# Substitutions in an antibody Fv against the bacterial thiamine biosynthesis protein ThiS

Target, ThiS: MAQETSGELKLTVNGEMRRIAAGATIADLVESLGLNPQKVAVEHNAEIAPRSTLADVALADGDVLEIVHFVGGG

Starting Fv, with heavy (HC) and light (LC) chains each numbered sequentially: VH: QVQLLQGGAGLLKPSETLSLTCAVYGGSVSDYDWSWIRQPPGKGLEWIGEIDTDGKTYYNPSLESRISISVDTSKNQVFLRVRFVTAADTAVYFCSGTLLEDTSGEVEDIWGQGTMVTVSS VL: DIVMTQSPLSLPVTPGEPASISCRSSQSLLDPIGQNQLVWYLQKPGQAPHLLIYLASRRFSGVPGRFSGSGSGTDFTLKISRVEVEDVGVYYCMQIFETPFTFGQGTKLEIK

The two are predicted to dock like this:
């Protein structure tokens, strides 16, 4: 049993469990996945998280996120 | 509806600079990623490069030293420059804008009408 | 560069018949969140390309339901359940996984 309890959050991202440090924002999560926050659309707990707000929205343990990533090519 | 109108010189001599514009109507140039794509007569599509909403540019390595892509927010326009053109640069050039909507997760994908560019031999 | 390979390159069909176009990439297009960064375009004669399918399987707004995309990783398919005369043109797959973005060679769909 891991001892990483108080310093980590457990999230569901596109149906898969992910871990991130407590205090992280949605933008931090997106960057941790190797994605650009300007190239995603996010629902946070079934609500739209506007792209302009991603750096300001803190994550909580048990959060559910649906992320669409699309970089566009023309 | 956002629409794109392309302009610029279509007939060039070797070594000249190709300069193309893409004017944006019904939307803001600042909201989209902009790409340039070209198509030699009778051939397939080739991605030239893009400029994203943060102003960062990405260029096809085959052209990288000769191209620049830029945006002018005051004119609401996108530009392509290709230096030192040769006959191999003869093609129809398209500008294209892409936006991932954060309210729906849907995309916008808009293309200009194309500009035929001929480089004399 | 990621190489995109389409087959067939020429696809004659009779209206009402189904059509299927294959696209393979030289490496996986699956991103870190499980989405395939592949798009399908149609270029009708004399026109700019227009988007049909994005993220391998999502139909672009206004695209008829007879168009569908499938596949994952390196193997992708565009299907037209019943071809109509207005579907003629050249179909391109394009990867948007990493720059330089690259297109397949195109598949010319024509009425026989």
């Amino acid at each position: 049993m891991a001892q990483e309890t108080s310093g980590e959050l457990k999230l569901t991202v596109n149906g898969e469990m992910r871990r991130i440090a407590a205090g992280a924002t949605i933008a931090d999560l997106v960057e941790s996945l190797g994605l650009n926050p300007q190239k995603v659309a996010v629902e946070h707990n079934a609500e739209i998280a506007p792209r302009s707000t991603l750096a300001d929205v803190a994550l909580a343990d048990g959060d559910v996120l649906e992320i669409v990533h699309f970089v566009g090519g023309g | 509806q956002v629409q794109l109108l392309q302009g610029g010189a279509g007939l060039l001599k070797p070594s000249e600079t190709l300069s193309l514009t893409c004017a944006v109507y019904g939307g803001s140039v600042s909201d989209y990623d902009w790409s340039w794509i070209r198509q030699p007569p009778g051939k397939g599509l080739e991605w030239i490069g893009e400029i994203d909403t943060d102003g960062k540019t990405y260029y096809n390595p085959s052209l990288e030293s000769r191209i620049s892509i830029s945006v002018d927010t005051s004119k609401n326009q996108v530009f392509l420059r290709v230096r030192f053109v040769t006959a191999a640069d003869t093609a129809v050039y398209f500008c294209s804008g892409t936006l991932l909507e954060d309210t729906s997760g849907e995309v916008e994908d808009i293309w200009g009408q194309g500009t035929m560019v001929t480089v004399s031999s | 560069d990621i190489v995109m390979t389409q087959s067939p390159l020429s696809l004659p069909v009779t209206p009402g018949e189904p059509a299927s176009i294959s696209c393979r990439s030289s490496q996986s297009l699956l991103d870190p969140i499980g989405q395939n960064q592949l798009v399908w375009y149609l270029q009708k004669p004399g026109q700019a390309p227009h988007l049909l399918i994005y993220l391998a399987s999502r139909r672009f707004s206004g695209v008829p339901g007879r168009f569908s995309g499938s596949g994952s990783g390196t193997d992708f398919t565009l299907k037209i359940s019943r071809v109509e005369v207005e579907d003629v043109g050249v179909y391109y797959c394009m990867q948007i996984f990493e720059t330089p973005f690259t297109f397949g060679q195109g598949t010319k769909l024509e009425i026989k």

Every structure and every effect on binding described here is a computed prediction, not a measurement.

1. The first mutant combines HC E101D with LC V39I. HC E101 grazes ThiS A41 and R51, while LC V39 packs against ThiS F70. The predicted effect is that binding gets neither stronger nor weaker, so the parent sequence stays. The aspartate makes no lasting contact, and the isoleucine still meets F70, which seems to accept either branched hydrocarbon.

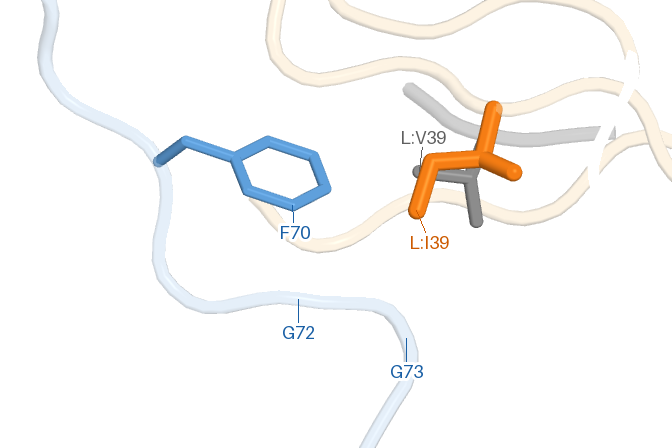
LC V39I near ThiS F70, G72 and G73, with the old side chain gray, the new one orange and target residues blue. In every panel, a dashed line is a polar contact in that particular model; the description keeps to bonds found in a majority of the models.

2. Next comes HC D102K/LC Q35R. HC D102 rests on ThiS P50 and R51 and hydrogen-bonds to the R51 backbone; LC Q35 bonds to the backbone of ThiS I67 and H69. Engineered into the parent sequence, the pair is predicted to loosen binding greatly and is dropped. No reliable pose emerges. Lysine may be repelled by R51, and arginine may fit the backbone site poorly.

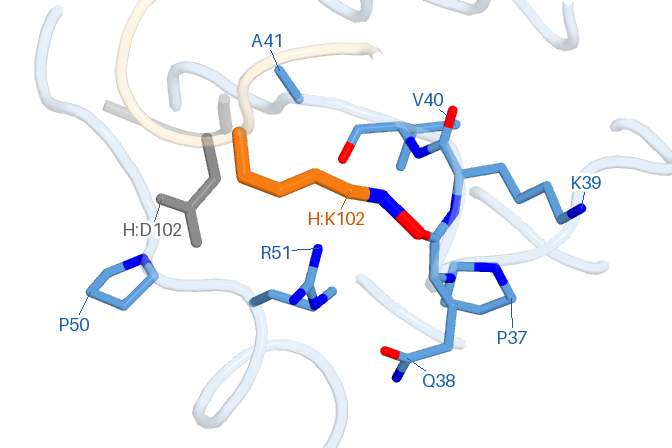
HC D102K among ThiS K39, A41, P50 and R51.

3. In HC L100A/T103W, the original leucine packs against ThiS V40, A41, V68 and F70, its backbone bonding to R51, while the threonine only brushes I48. This mutant is predicted to bind more loosely than the parent sequence and is set aside. The tryptophan reaches V68, but the alanine loses steady contact, and HC D33 switches its salt bridge from ThiS K39 to R51. Alanine is probably too small to anchor the loop on this hydrophobic patch.

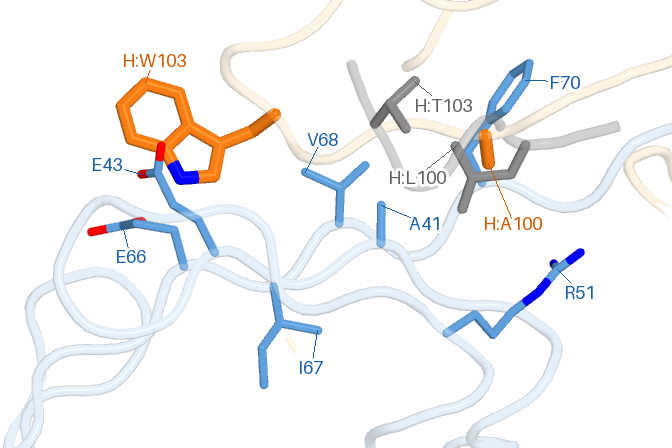
HC L100A/T103W with ThiS A41, R51, V68 and F70.

4. HC S35A is joined by LC I33N/L55F/R58K. LC I33 packs on ThiS L33, L35 and I67, and LC L55 on F70; HC S35 skims G73 and G74, and LC R58 skims V68. Carrying these substitutions, the Fv is expected to bind far worse, and the parent sequence remains. With no dependable pose the cause is uncertain, though polar asparagine seems a poor match for the isoleucine's oily partners.

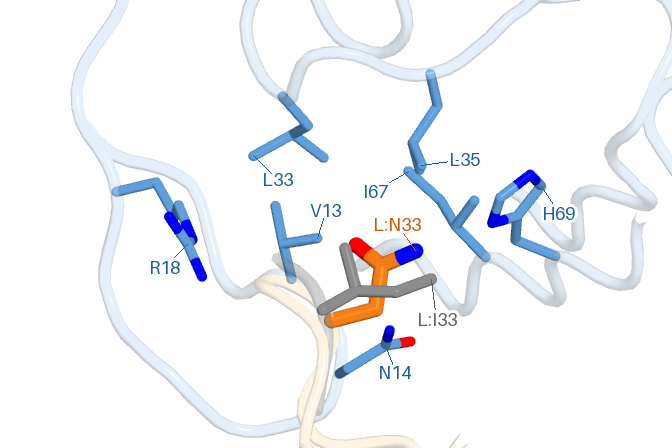
LC I33N near ThiS L33, L35 and I67.

5. HC D33R/D52P/L100E/D109W alters the salt bridge from HC D33 to ThiS K39 and the hydrophobic contacts of HC L100. HC D52 and D109 lie lightly against ThiS K39 and G74, respectively. The computed effect is much weaker binding, so none is kept. The complex cannot be modelled confidently, but a positive charge facing K39 and a negative one on a nonpolar patch are both plausible liabilities.

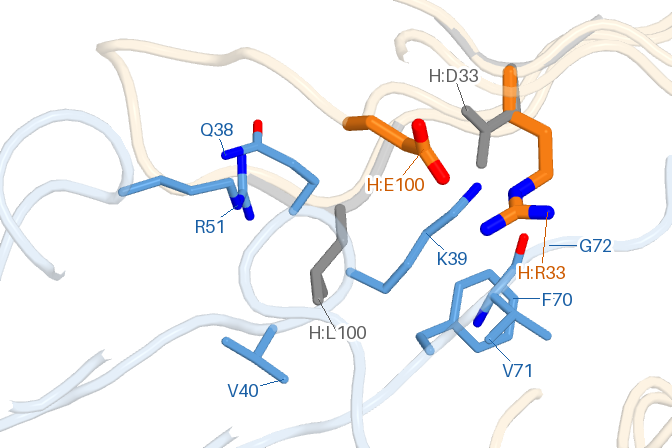
HC L100E/D33R laid onto the parent pose, with ThiS K39, V40, R51 and F70.

6. HC E50D/LC R58L changes peripheral residues: HC E50 grazes ThiS K39, V71 and G72, and LC R58 grazes V68. The pair is predicted to preserve binding, leaving the parent sequence in place. The aspartate skims G72 and G73, the leucine has no steady partner, and HC S35 gains a hydrogen bond to the ThiS G74 backbone. Neither original side chain seems essential.

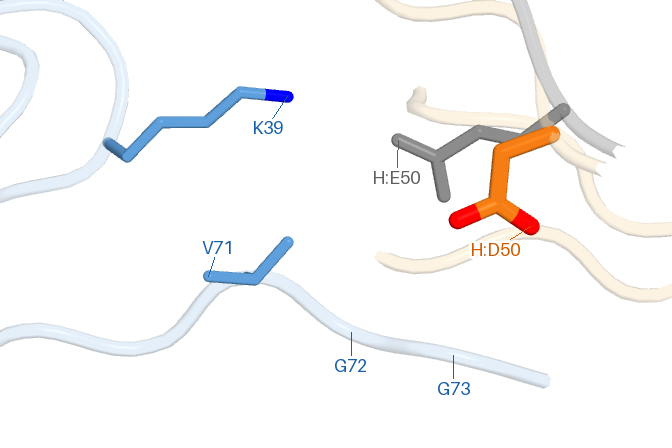
HC E50D beside ThiS K39, V71, G72 and G73.

7. In HC D54S/E101D, the starting aspartate just reaches ThiS N36 and Q38, and the glutamate just reaches A41 and R51. The mutant is modelled as on par with the parent sequence, which is retained. The serine has no lasting contact and HC D101 stays marginal, suggesting that these edge positions contribute little.

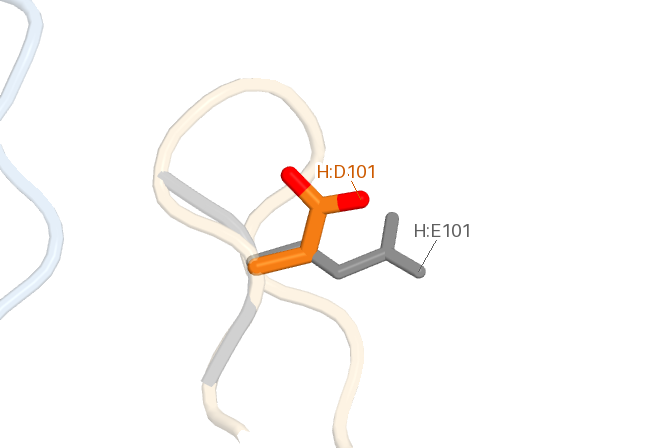
HC E101D, with no ThiS residue close enough to draw.

8. HC E50T accompanies LC D31N/I33Y/L55Q. LC D31 hydrogen-bonds to ThiS H69, LC I33 covers the L33, L35 and I67 patch, LC L55 meets F70, and HC E50 is peripheral. So altered, the Fv is predicted to bind far worse, and the mutant is discarded. No trustworthy pose is found. Tyrosine may crowd the isoleucine's site, and glutamine offers F70 a less hydrophobic partner.

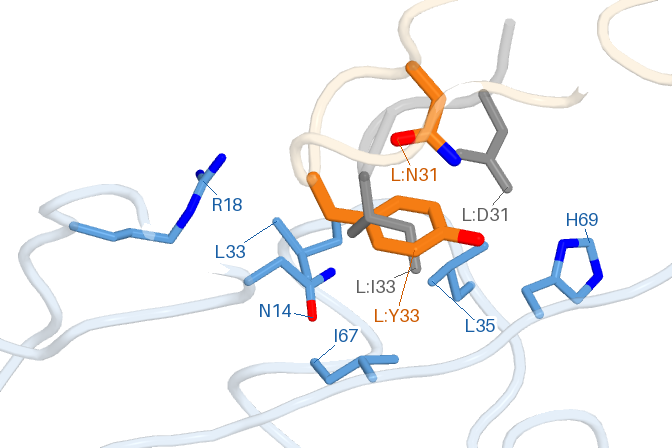
LC I33Y/D31N near ThiS L33, L35, I67 and H69.

9. This mutant is HC S35N/L100A/D109S with LC Y54F. HC L100 fills its hydrophobic patch, LC Y54 packs on ThiS F70, and HC S35 and D109 graze the target's C-terminal glycines. Binding is expected to weaken, so the parent sequence stands. The asparagine packs on G73 and G74 and the phenylalanine keeps F70, but the alanine retains only its backbone bond to R51. Lost leucine packing is again a plausible cause.

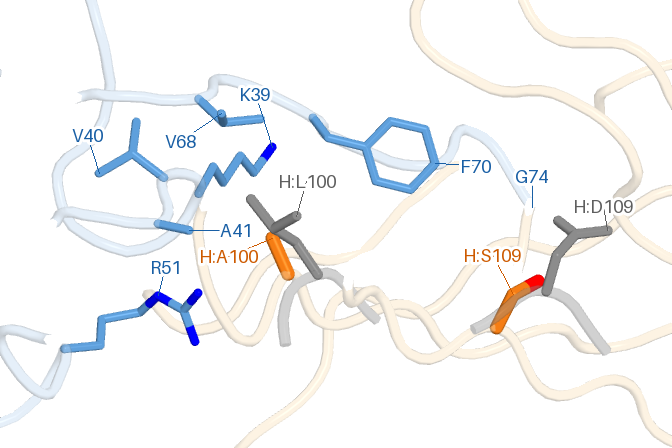
HC L100A/D109S with ThiS V40, A41, V68, F70 and G74.

10. HC D33R/L100T replaces the acid paired with ThiS K39 and the leucine on V40, A41, V68 and F70. In the parent sequence, these substitutions are predicted to loosen binding sharply and are not adopted. The arginine contacts V71, and the threonine hydrogen-bonds with R51 and the F70 backbone. These polar contacts apparently cannot repay the missing salt bridge and hydrophobic packing.

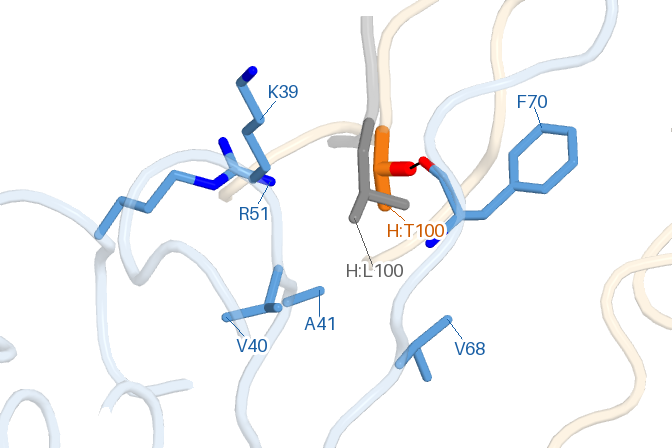
HC L100T among ThiS V40, A41, R51, V68 and F70.

11. HC L100W/V107F puts aromatic rings in place of two aliphatic residues that both touch ThiS F70. The mutant is modelled as a looser binder than the parent sequence and goes no further. Both rings meet F70, but the tryptophan lacks the leucine's V68 contact and backbone bond to R51, and LC L55 loses F70. The extra bulk may displace neighbors from an already filled site.

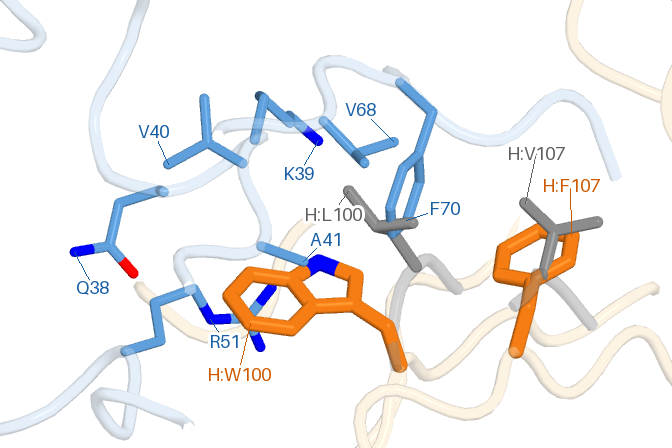
HC L100W/V107F with ThiS V40, A41, R51, V68 and F70.

12. In HC T98S/G105M, the threonine being replaced packs on ThiS F70 and G72, while the glycine hardly reaches A41 and V68. With both substitutions, the Fv is predicted to bind better, and it becomes the parent sequence. The methionine spreads over A41, V42, E43, I48 and V68, whereas the serine only grazes its surroundings. HC D52 now packs on ThiS K39, and HC S96 bonds to the G74 backbone. A flexible hydrophobic chain covering unused surface probably explains the gain, although it is not tested alone.

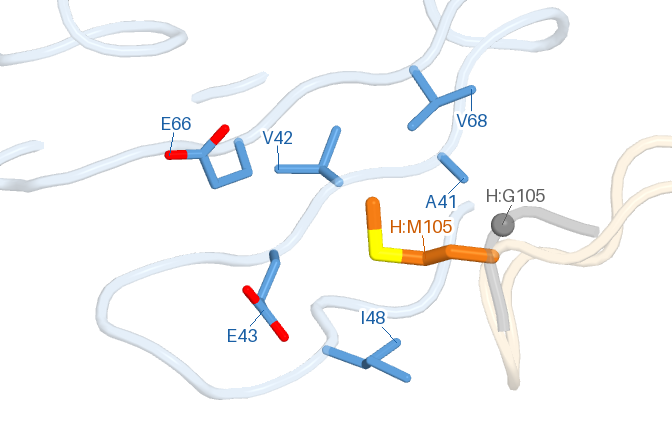
HC G105M against ThiS A41, V42, E43, I48 and V68.

13. HC D52Y comes with LC D31E/Q37Y/M94N. In the new parent, HC D52 forms a salt bridge with ThiS K39, LC Q37 bonds to the H69 backbone, LC D31 grazes H69, and LC M94 packs on G73. The predicted effect is weaker binding, and nothing carries forward. LC Y37 still bonds to H69, though not to its backbone, while the other replacements make faint contact at most. Losing the salt bridge and the grip on the glycine tail may both matter.

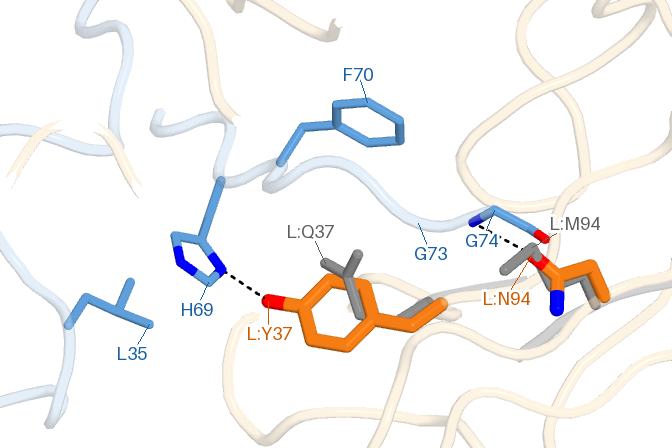
LC Q37Y/M94N near ThiS H69, F70, G73 and G74.

14. HC S35G/D102N/M105P is combined with LC D31P. HC S35 packs on ThiS G74, HC D102 engages R51, HC M105 covers the surface around A41 and I48, and LC D31 brushes H69. The set is predicted to loosen binding severely, so the parent sequence is kept. The asparagine adds hydrogen bonds at R51 and S52, but HC P105 scarcely reaches the methionine's patch. Lost packing, lost charge and proline's constraints on the loops could all contribute.

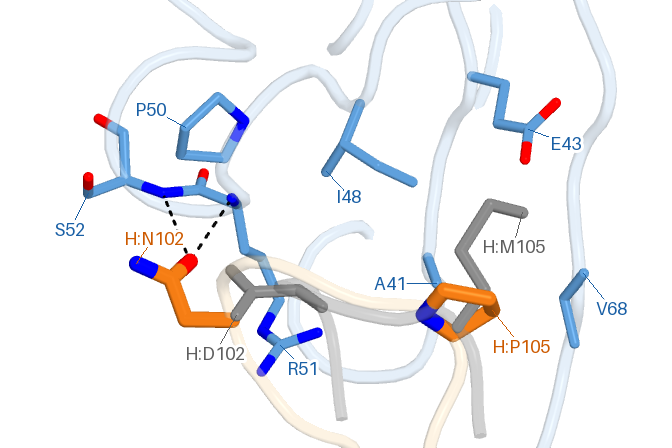
HC D102N/M105P with ThiS A41, I48, P50, R51 and S52.

15. Next is HC S98N/E101F/S104T with LC Y54G. LC Y54 packs on ThiS F70, while the heavy-chain residues lightly touch F70 to G72, A41 and R51, and I48, respectively. This mutant is computed to bind less tightly than the parent sequence and is left behind. The asparagine bonds to the G72 backbone, but HC S96 loses its bond to G74 and the glycine barely meets F70. Removing the aromatic ring is one likely cost.

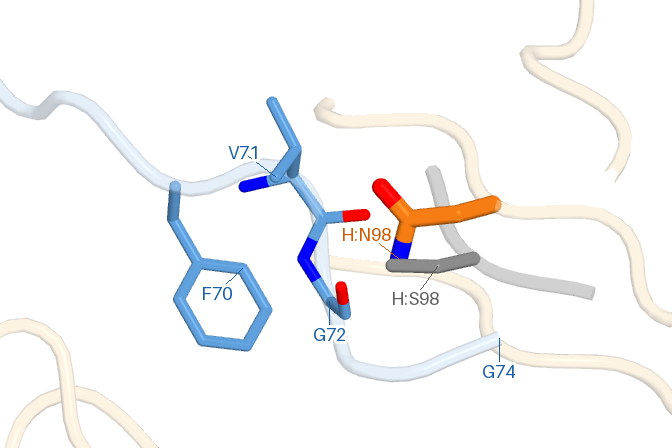
HC S98N beside ThiS F70, V71, G72 and G74.

16. HC D52R/L100G/D109G is paired with LC Y54W. HC D52 bridges to ThiS K39, HC L100 packs on V40, A41 and V68, HC D109 skims G74, and LC Y54 meets F70. Bearing these changes, the Fv is expected to bind worse, and the parent sequence stays. The arginine bonds to the G73 backbone but brings a like charge near K39, both glycines make little or no contact, and the tryptophan shifts to V68. Repulsion and lost packing probably act together.

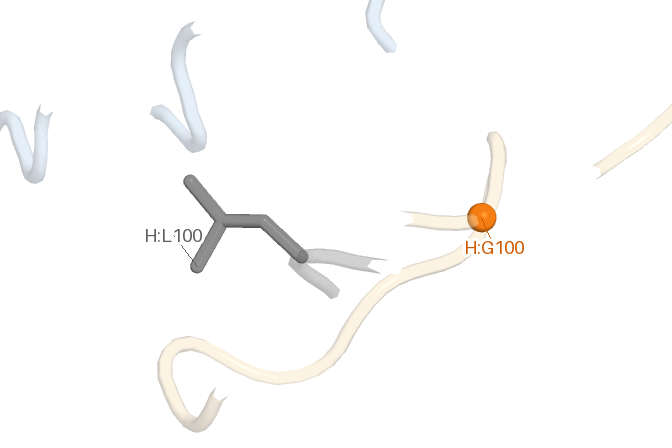
HC L100G, with the old binder laid onto the new pose and no ThiS residue close enough to draw.

17. HC D54S/D102E/D109N is introduced with LC L38F. HC D102 packs on ThiS R51 and bonds to its backbone, HC D54 and D109 graze N36 and G74, respectively, and LC L38 has no steady target contact. The predicted effect is stronger binding, and this mutant becomes the parent sequence. The longer glutamate keeps the backbone bond, packs on P50 and R51, and adds a salt bridge to R51. The asparagine bonds to the G74 backbone, while HC E50 and S98 gain bonds to the tail. The serine and phenylalanine make no lasting contact, so the glutamate and asparagine are the likelier contributors.

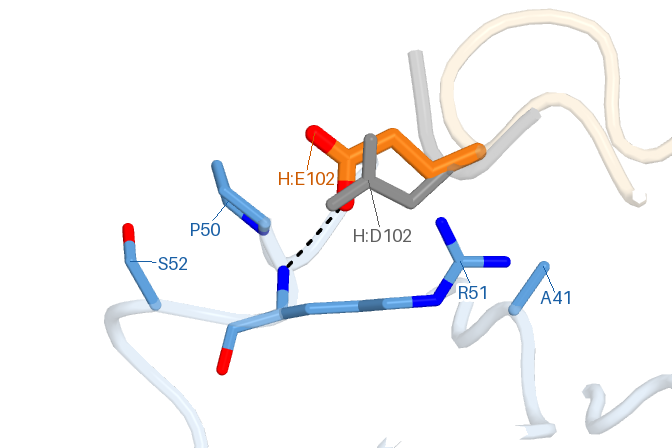
HC D102E with ThiS A41, P50, R51 and S52.

18. In HC E101D/LC F60A, the original glutamate brushes ThiS A41 and the phenylalanine has no steady target partner. The pair is predicted to preserve binding, so the parent sequence is unchanged. The aspartate still grazes A41 and the alanine makes no lasting contact, as expected of positions outside the interface core.

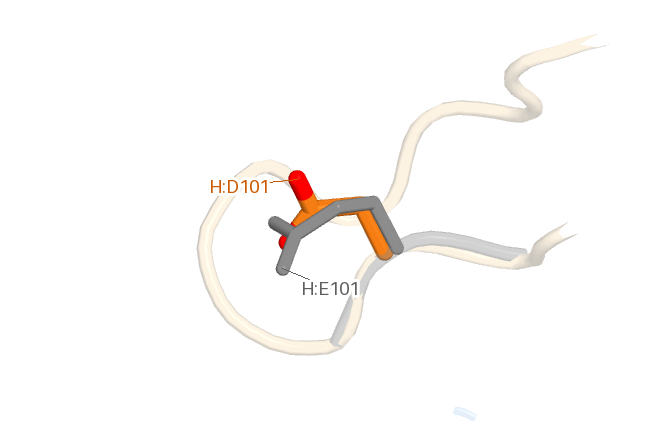
HC E101D, with no ThiS residue near enough to be shown.

The best design carries HC D54S/T98S/D102E/G105M/D109N and LC L38F. It is predicted to bind better than the starting Fv, with moderate confidence in the modelled interface.

Final Fv: VH: QVQLLQGGAGLLKPSETLSLTCAVYGGSVSDYDWSWIRQPPGKGLEWIGEIDTSGKTYYNPSLESRISISVDTSKNQVFLRVRFVTAADTAVYFCSGSLLEETSMEVENIWGQGTMVTVSS VL: DIVMTQSPLSLPVTPGEPASISCRSSQSLLDPIGQNQFVWYLQKPGQAPHLLIYLASRRFSGVPGRFSGSGSGTDFTLKISRVEVEDVGVYYCMQIFETPFTFGQGTKLEIK

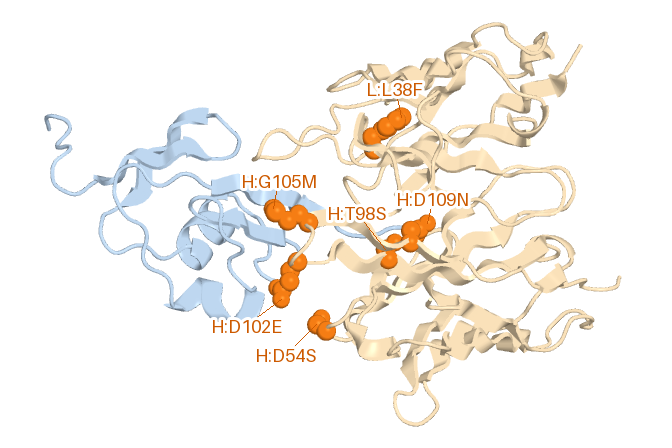
The whole final complex, with ThiS pale blue, the Fv pale orange and side chains that differ from the start as orange spheres.

Because substitutions always come in groups, lessons about single positions are inferences. The predictions favor aliphatic side chains on the hydrophobic faces of ThiS: leucine at HC 100 on V40, A41, V68 and F70, methionine at HC 105 reaching I48, and isoleucine at LC 33 on L33, L35 and I67. ThiS F70 is best kept enclosed by HC V107 and LC V39, Y54, L55 and I96.

They also favor acids opposite the target's bases, with HC D33 and D52 at K39 and HC E102 at R51. Polar side chains suit its exposed backbone: LC Q35 and Q37 at I67 and H69, and HC E50, S96, S98 and N109 and LC Y41 along the glycine tail.

The changes to avoid are positive charges facing K39 or R51, smaller, polar or bulkier replacements for HC L100, and loss of the packing at HC M105 or LC I33. Extra hydrogen bonds are not predicted to make up for lost hydrophobic contact.